# Edits to a minibinder against a PUB domain-containing protein

The target was a PUB domain-containing protein from Chlamydomonadales.

Target sequence: MGYGGYVSAKLPPAKPSEVEAAVQAVKSMEAVEMIHKLVYNCAVQPKEDKYRKVRLANPKVKAILGDTPGAVDAMTALGWSLEEADGEPVLVVPAGKFLNMQQVRVVEAARDKLAKELKDAQRHNNASSLLA

Starting binder sequence: HHQPPARARRRRAREILRKAIRILIRMMRRAAKAGYSKGGLSRILSHIILVIRLALSTLRRFAS

All structures and changes in binding described here were computed predictions, not laboratory measurements.

(1) A20M was predicted to be severely damaging relative to the starting design, the first incumbent. Ala20, in the binder's first helix, had only grazed target Leu82. Methionine packed against that leucine, but binder Leu54 lost its own contact with it, suggesting that the larger side chain crowded the existing packing.

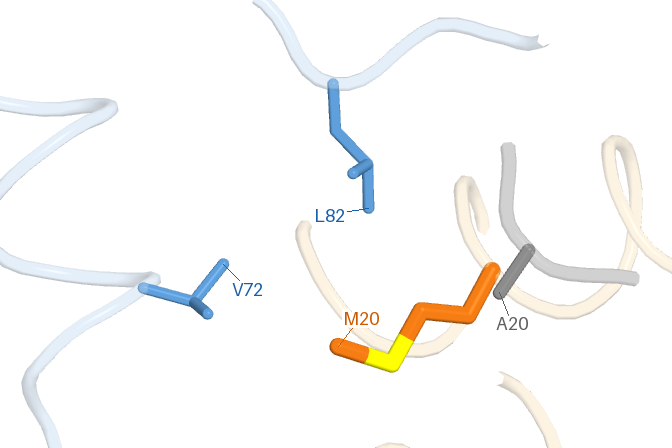
A20M beside target Val72 and Leu82, with the old side chain in gray, the new one in orange and target residues in blue. Each close-up shows one of several predicted models, with close polar atoms joined by dashes; the discussion ignores those that don't recur across predictions.

(2) A8W was expected to diminish binding sharply. In the first helix, tryptophan kept alanine's packing against target Glu18 and added a hydrogen bond to it, while further contacts appeared elsewhere. These gains did not explain the result, although the bulky ring may have fitted poorly.

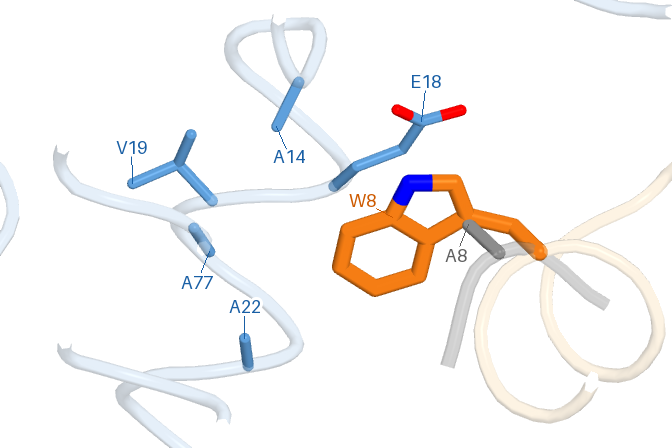
A8W among target Ala14, Glu18, Val19, Ala22 and Ala77.

(3) R12E+I16L+I23M was predicted to be highly damaging. In the first helix, Arg12 had formed a salt bridge with target Asp73, Ile16 had rested on target Thr76, and Ile23 had lain along target Leu82 to Glu84. The variant could not be placed reliably. Repulsion between the new glutamate and Asp73 was plausible, but the edits' effects could not be separated.

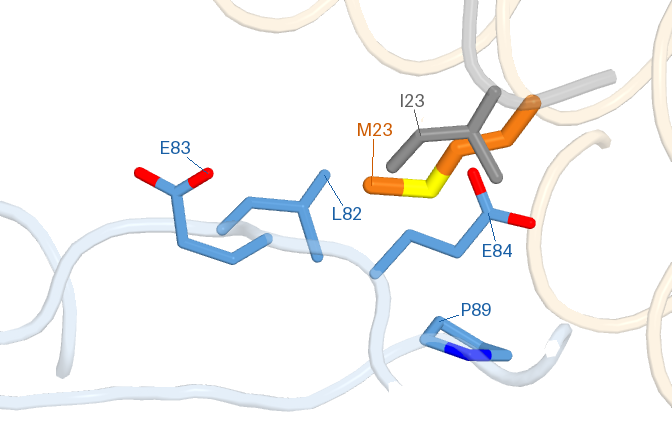
I23M beside target Leu82, Glu83, Glu84 and Pro89.

(4) R53Q was predicted to boost binding, and the variant became the incumbent. Arg53, in the second helix, had no stable partner, and glutamine only brushed target Lys62. Elsewhere, binder Arg61 gained a salt bridge with target Asp73. The benefit may have come from that bridge or from removing a positive charge near the lysine.

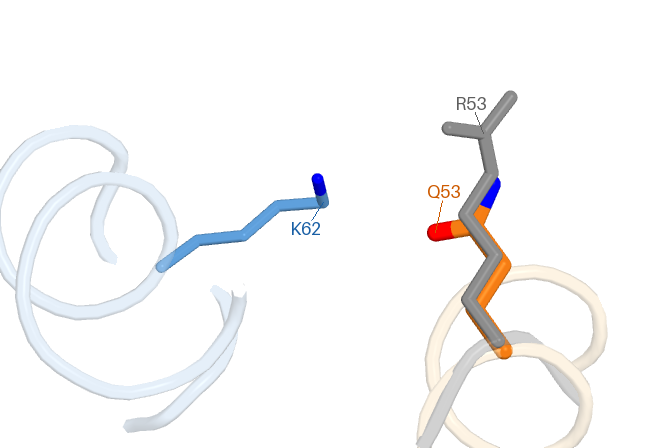
R53Q near target Lys62.

(5) R30E diminished predicted binding. Arg30, in the first helix, had formed a salt bridge with target Glu84, whereas glutamate made no lasting contact. The reversal presumably replaced an attraction with a repulsion.

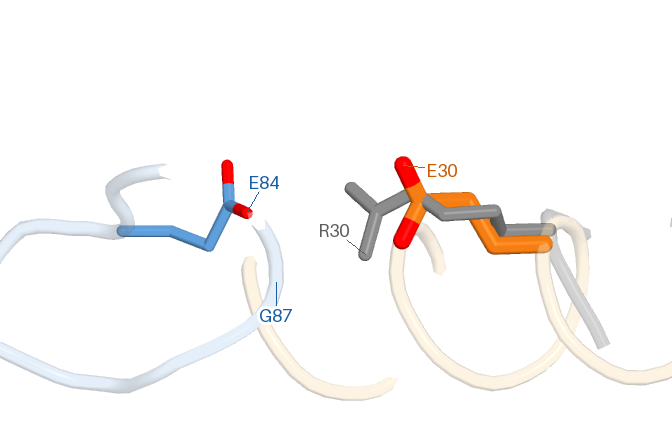
R30E near target Glu84 and Gly87.

(6) R12A was computed to be severely damaging. In the incumbent, Arg12 paired with target Asp73 and packed against target Thr76 and Ala77. Alanine offered neither the charge nor the reach, which probably explained why no dependable bound arrangement emerged.

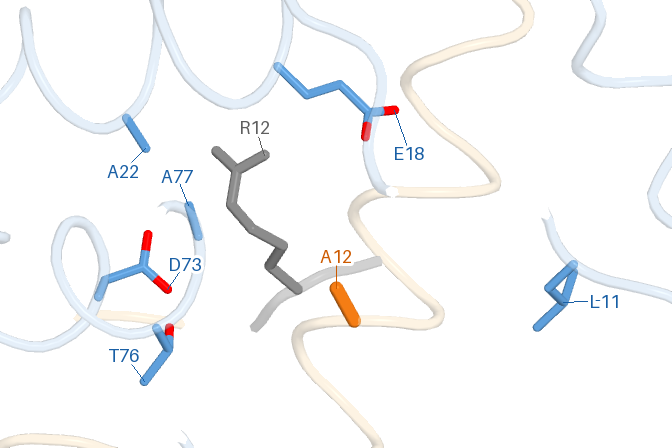
R12A with surrounding target residues, including Asp73, Thr76 and Ala77.

(7) R12V likewise diminished predicted binding greatly, leaving the binder's placement uncertain. Valine supplied more hydrophobic surface than alanine but could not form the salt bridge to target Asp73. Together, the two edits suggested that this position needed a long, positively charged side chain.

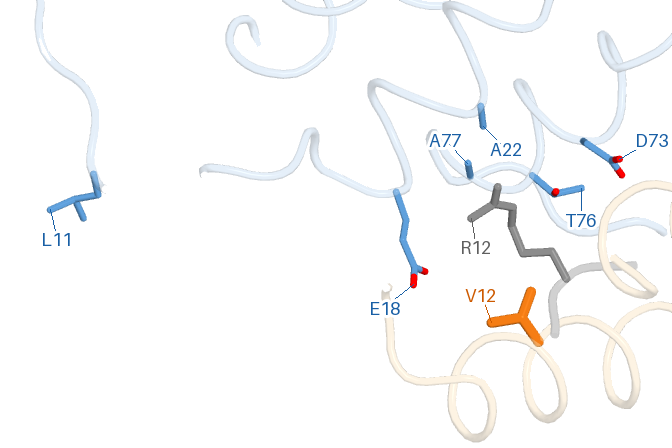
R12V with surrounding target residues, including Glu18, Asp73 and Thr76.

(8) R18Y+R22F+R30Q was predicted to be damaging. Along the first helix, Tyr18 gained packing against target Tyr6, while Phe22, like the arginine before it, found no regular partner. Gln30 reduced the salt bridge with target Glu84 to a hydrogen bond, and binder Arg61 lost its bridge to target Asp73. The new aromatic contact apparently did not offset these losses.

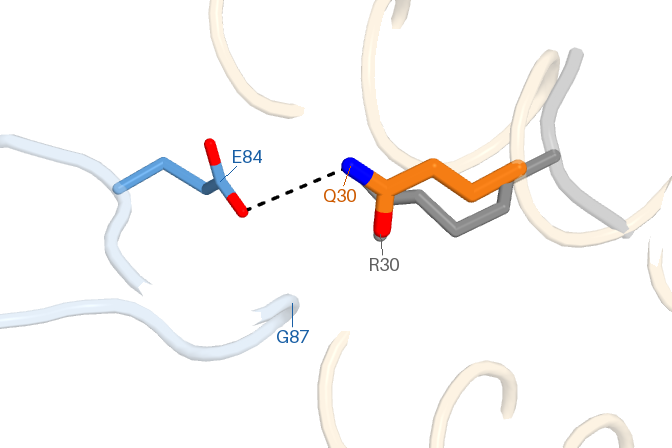
R30Q beside target Glu84 and Gly87.

(9) R11N+R30W+R61H was expected to diminish binding drastically. The three arginines, spread over both helices, had formed salt bridges with target Glu18, Glu84 and Asp73, respectively. No trustworthy complex was obtained without them, consistent with a reliance on charge pairing, though no single edit could be blamed.

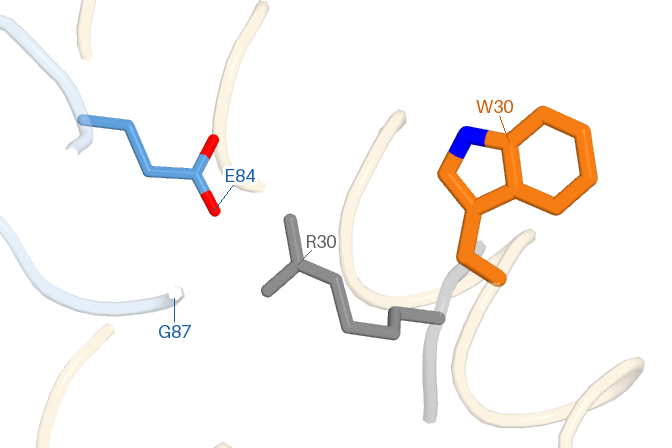
R30W near target Glu84 and Gly87, with the variant superimposed on the incumbent's pose.

(10) K19R+L50I+L54I was predicted to be advantageous and joined R53Q in the incumbent. In the first helix, Arg19 kept lysine's packing on target Leu82 and salt bridge with Glu83, but not its hydrogen bond to Ser81. In the second, Ile50 retained target Leu56, Ala57 and Lys62 and added Pro89, while Ile54 still met target Val72 and Leu82. The β-branched isoleucines may have fitted this largely hydrophobic surface better, but no edit was tested alone.

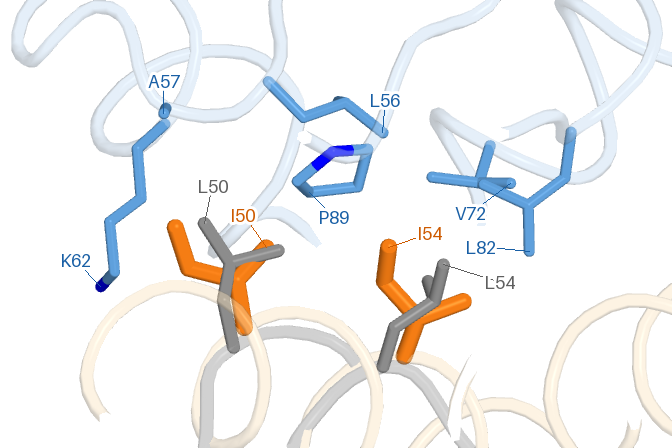
L50I+L54I among target Leu56, Ala57, Lys62, Val72, Leu82 and Pro89.

(11) K38E was predicted to be tolerated, with essentially no change, and was not carried forward. Neither side chain at this binder loop position engaged the target consistently, which probably made its charge unimportant.

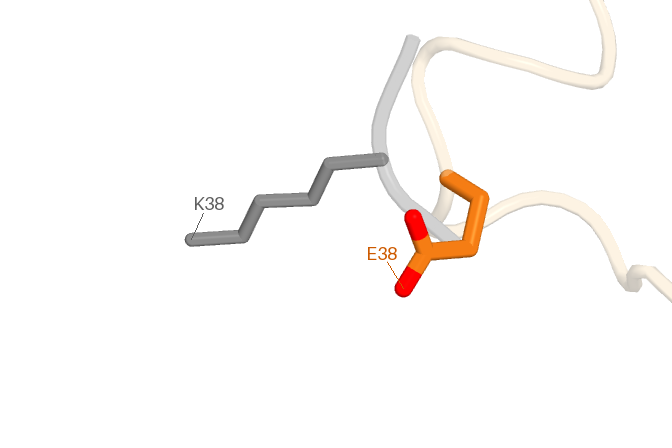
K38E, with no target residue close enough to be drawn.

(12) A8L was modelled as damaging. Leucine packed against target Glu18 just as alanine had, so the contacts offered no explanation. Taken with A8W, the result suggested that this position favored a small side chain.

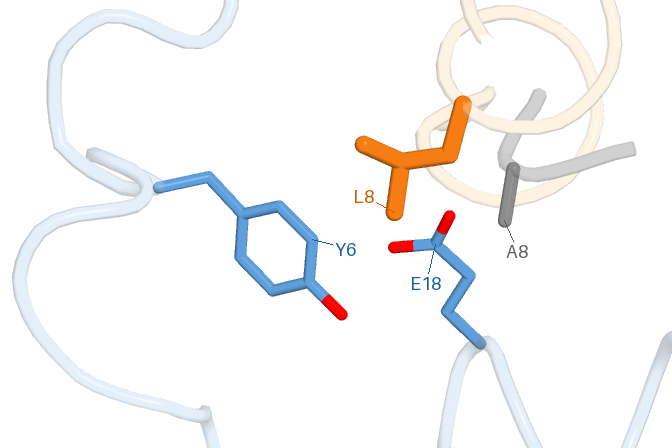
A8L near target Tyr6 and Glu18.

(13) S57Q left predicted binding about the same, and the incumbent was retained. In the second helix, serine had lightly touched target Pro69, whereas the longer glutamine formed a hydrogen bond with the backbone of target Gly66. That bond may only have repaid the cost of ordering a flexible side chain and displacing water.

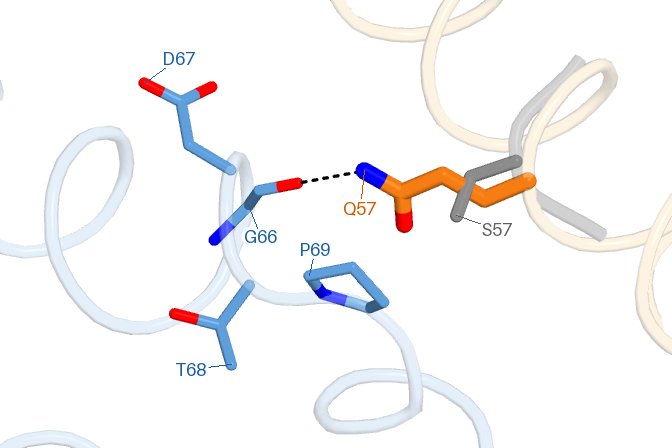
S57Q beside target Gly66, Asp67, Thr68 and Pro69.

(14) A8L+I16L+H47N was predicted to be strongly damaging. Leu8 scarcely reached target Glu18, and Leu16 kept target Asp73 but exchanged Thr76 for Leu82. In the second helix, Asn47 preserved histidine's hydrogen bond to the target Gly87 backbone and its packing on Glu88 and Pro89. Binder Arg12 lost contact with target Thr76, and binder Arg30 traded its hydrogen bond to target Gly87 for packing on Asp86. Because A8L alone had cost less, one or both of the other edits probably contributed.

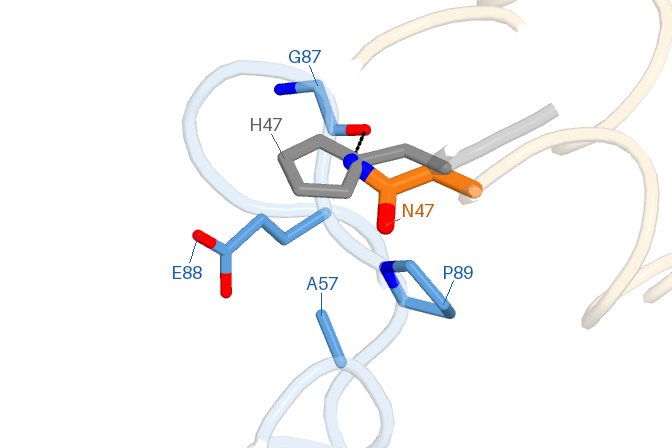
H47N beside target Ala57, Gly87, Glu88 and Pro89.

(15) E15W was expected to diminish binding. In the first helix, tryptophan kept glutamate's contact with target Leu11 and extended to Thr76 and Ser81, while binder Arg19 gained a hydrogen bond to the target Leu82 backbone. The added contacts left the decline unexplained.

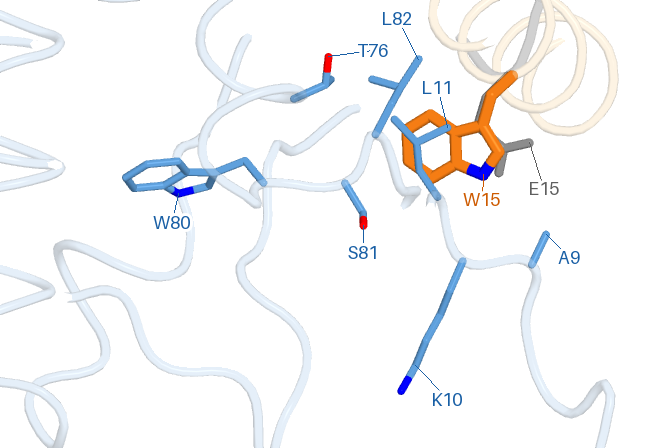
E15W with nearby target residues, including Leu11, Thr76, Trp80 and Ser81.

(16) With M27I, predicted binding diminished. Met27, in the first helix, had packed against target Glu84, Glu88 and Pro89, whereas isoleucine met only Gly87. Binder Arg30 also lost its hydrogen bond to that glycine's backbone, despite some new packing elsewhere. Methionine's longer, flexible chain seemed better able to span these target strands.

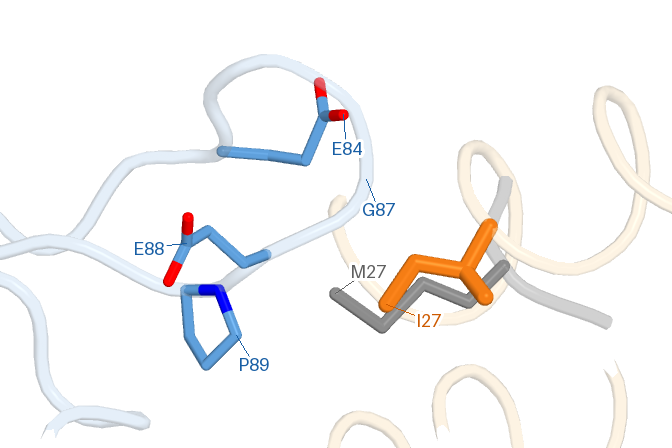
M27I beside target Glu84, Gly87, Glu88 and Pro89.

(17) Q53N was computed to be neutral and was not adopted. Glutamine had only skimmed target Lys62 and Asp67, and the shorter asparagine made no persistent contact. This supported the inference that R53Q had helped by removing arginine rather than by supplying a specific glutamine interaction.

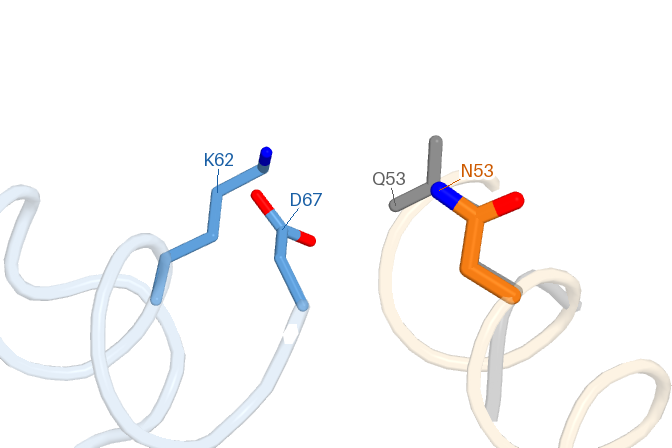
Q53N near target Lys62 and Asp67.

(18) I16M+A20E+H47F greatly diminished predicted binding. Met16 lost isoleucine's packing on target Asp73 and Thr76, and Glu20 brought a charge to the edge of target Leu82. Phe47 packed on target Ala57, Glu88 and Pro89, but its ring could not donate the hydrogen bond to Gly87. Binder Ala8 also lost target Glu18, and binder Arg12 lost its Asp73 salt bridge and Thr76 packing, suggesting that the combined edits had shifted the first helix.

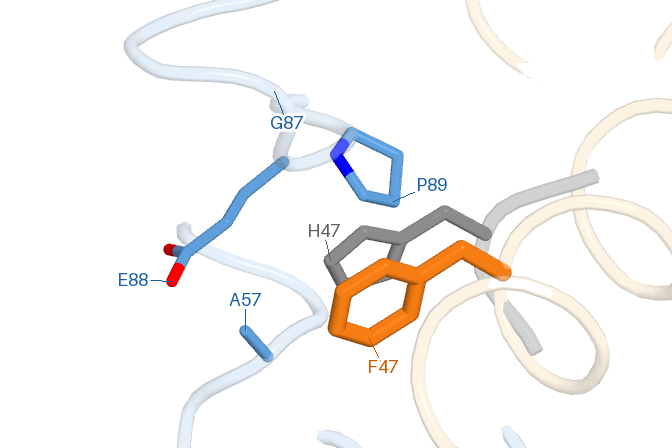
H47F near target Ala57, Gly87, Glu88 and Pro89, with the old binder superimposed on the new pose.

(19) I23N+H47R+I54M was predicted to be severely damaging. Binder Ile23 and Ile54 had both packed against target Leu82, while binder His47 had bonded to the target Gly87 backbone. The variant's position was too uncertain for new contacts to be assigned. A polar residue at position 23 and longer side chains at 47 and 54 may each have disturbed the fit.

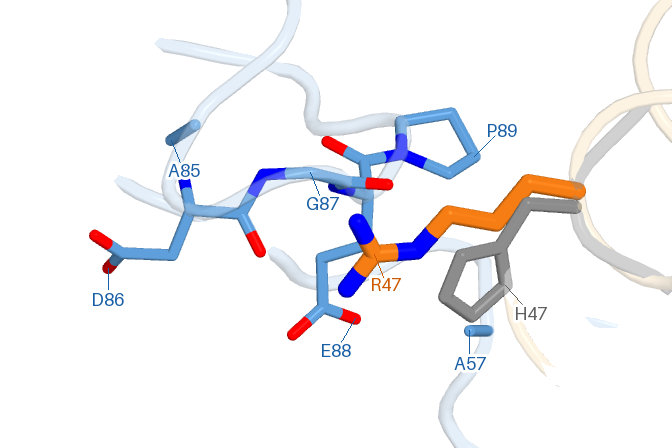
H47R near target Ala57 and Ala85 to Pro89, with the variant superimposed on the incumbent's pose.

The best design overall carried K19R+L50I+R53Q+L54I, from trials 4 and 10. It was predicted to bind better than the starting design, and its interface was modelled with confidence.

Final binder sequence: HHQPPARARRRRAREILRRAIRILIRMMRRAAKAGYSKGGLSRILSHIIIVIQIALSTLRRFAS

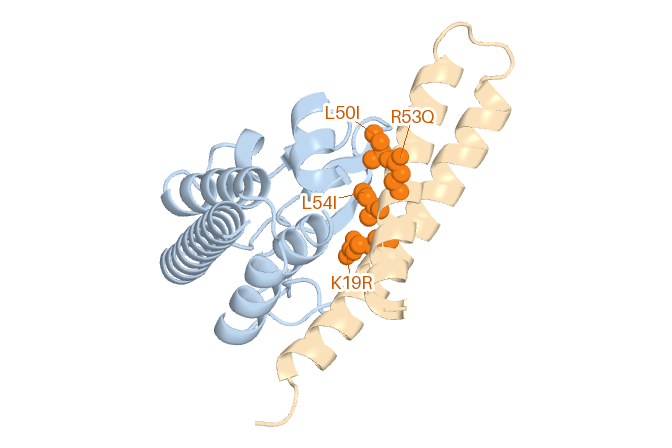
The final complex, with the target in pale blue, the binder in pale orange and side chains that differ from the start as orange spheres.

Overall, the predictions favored a binder that met the target's acidic residues with positive charges. Binder Arg12 and Arg61 paired with target Asp73, Arg19 with target Glu83, and Arg30 with target Glu84. Single edits gave the strongest support to Arg12, followed by Arg30. At position 53, near target Lys62, a neutral amide was preferred to arginine.

The favored packing placed binder Ile23 and Ile54 on target Leu82, Ile16 on target Thr76, and Met27, Ile50 and Val51 around target Pro89. Binder His47 added a hydrogen bond to the target Gly87 backbone. Of these positions, only 27 was edited alone, and there methionine was preferred to isoleucine.

The predictions argued against shortening Arg12, reversing the charge of Arg30, enlarging binder Ala8 or Ala20, and placing tryptophan at position 15. At binder positions 8, 15 and 20, larger side chains diminished predicted binding even when they added contacts.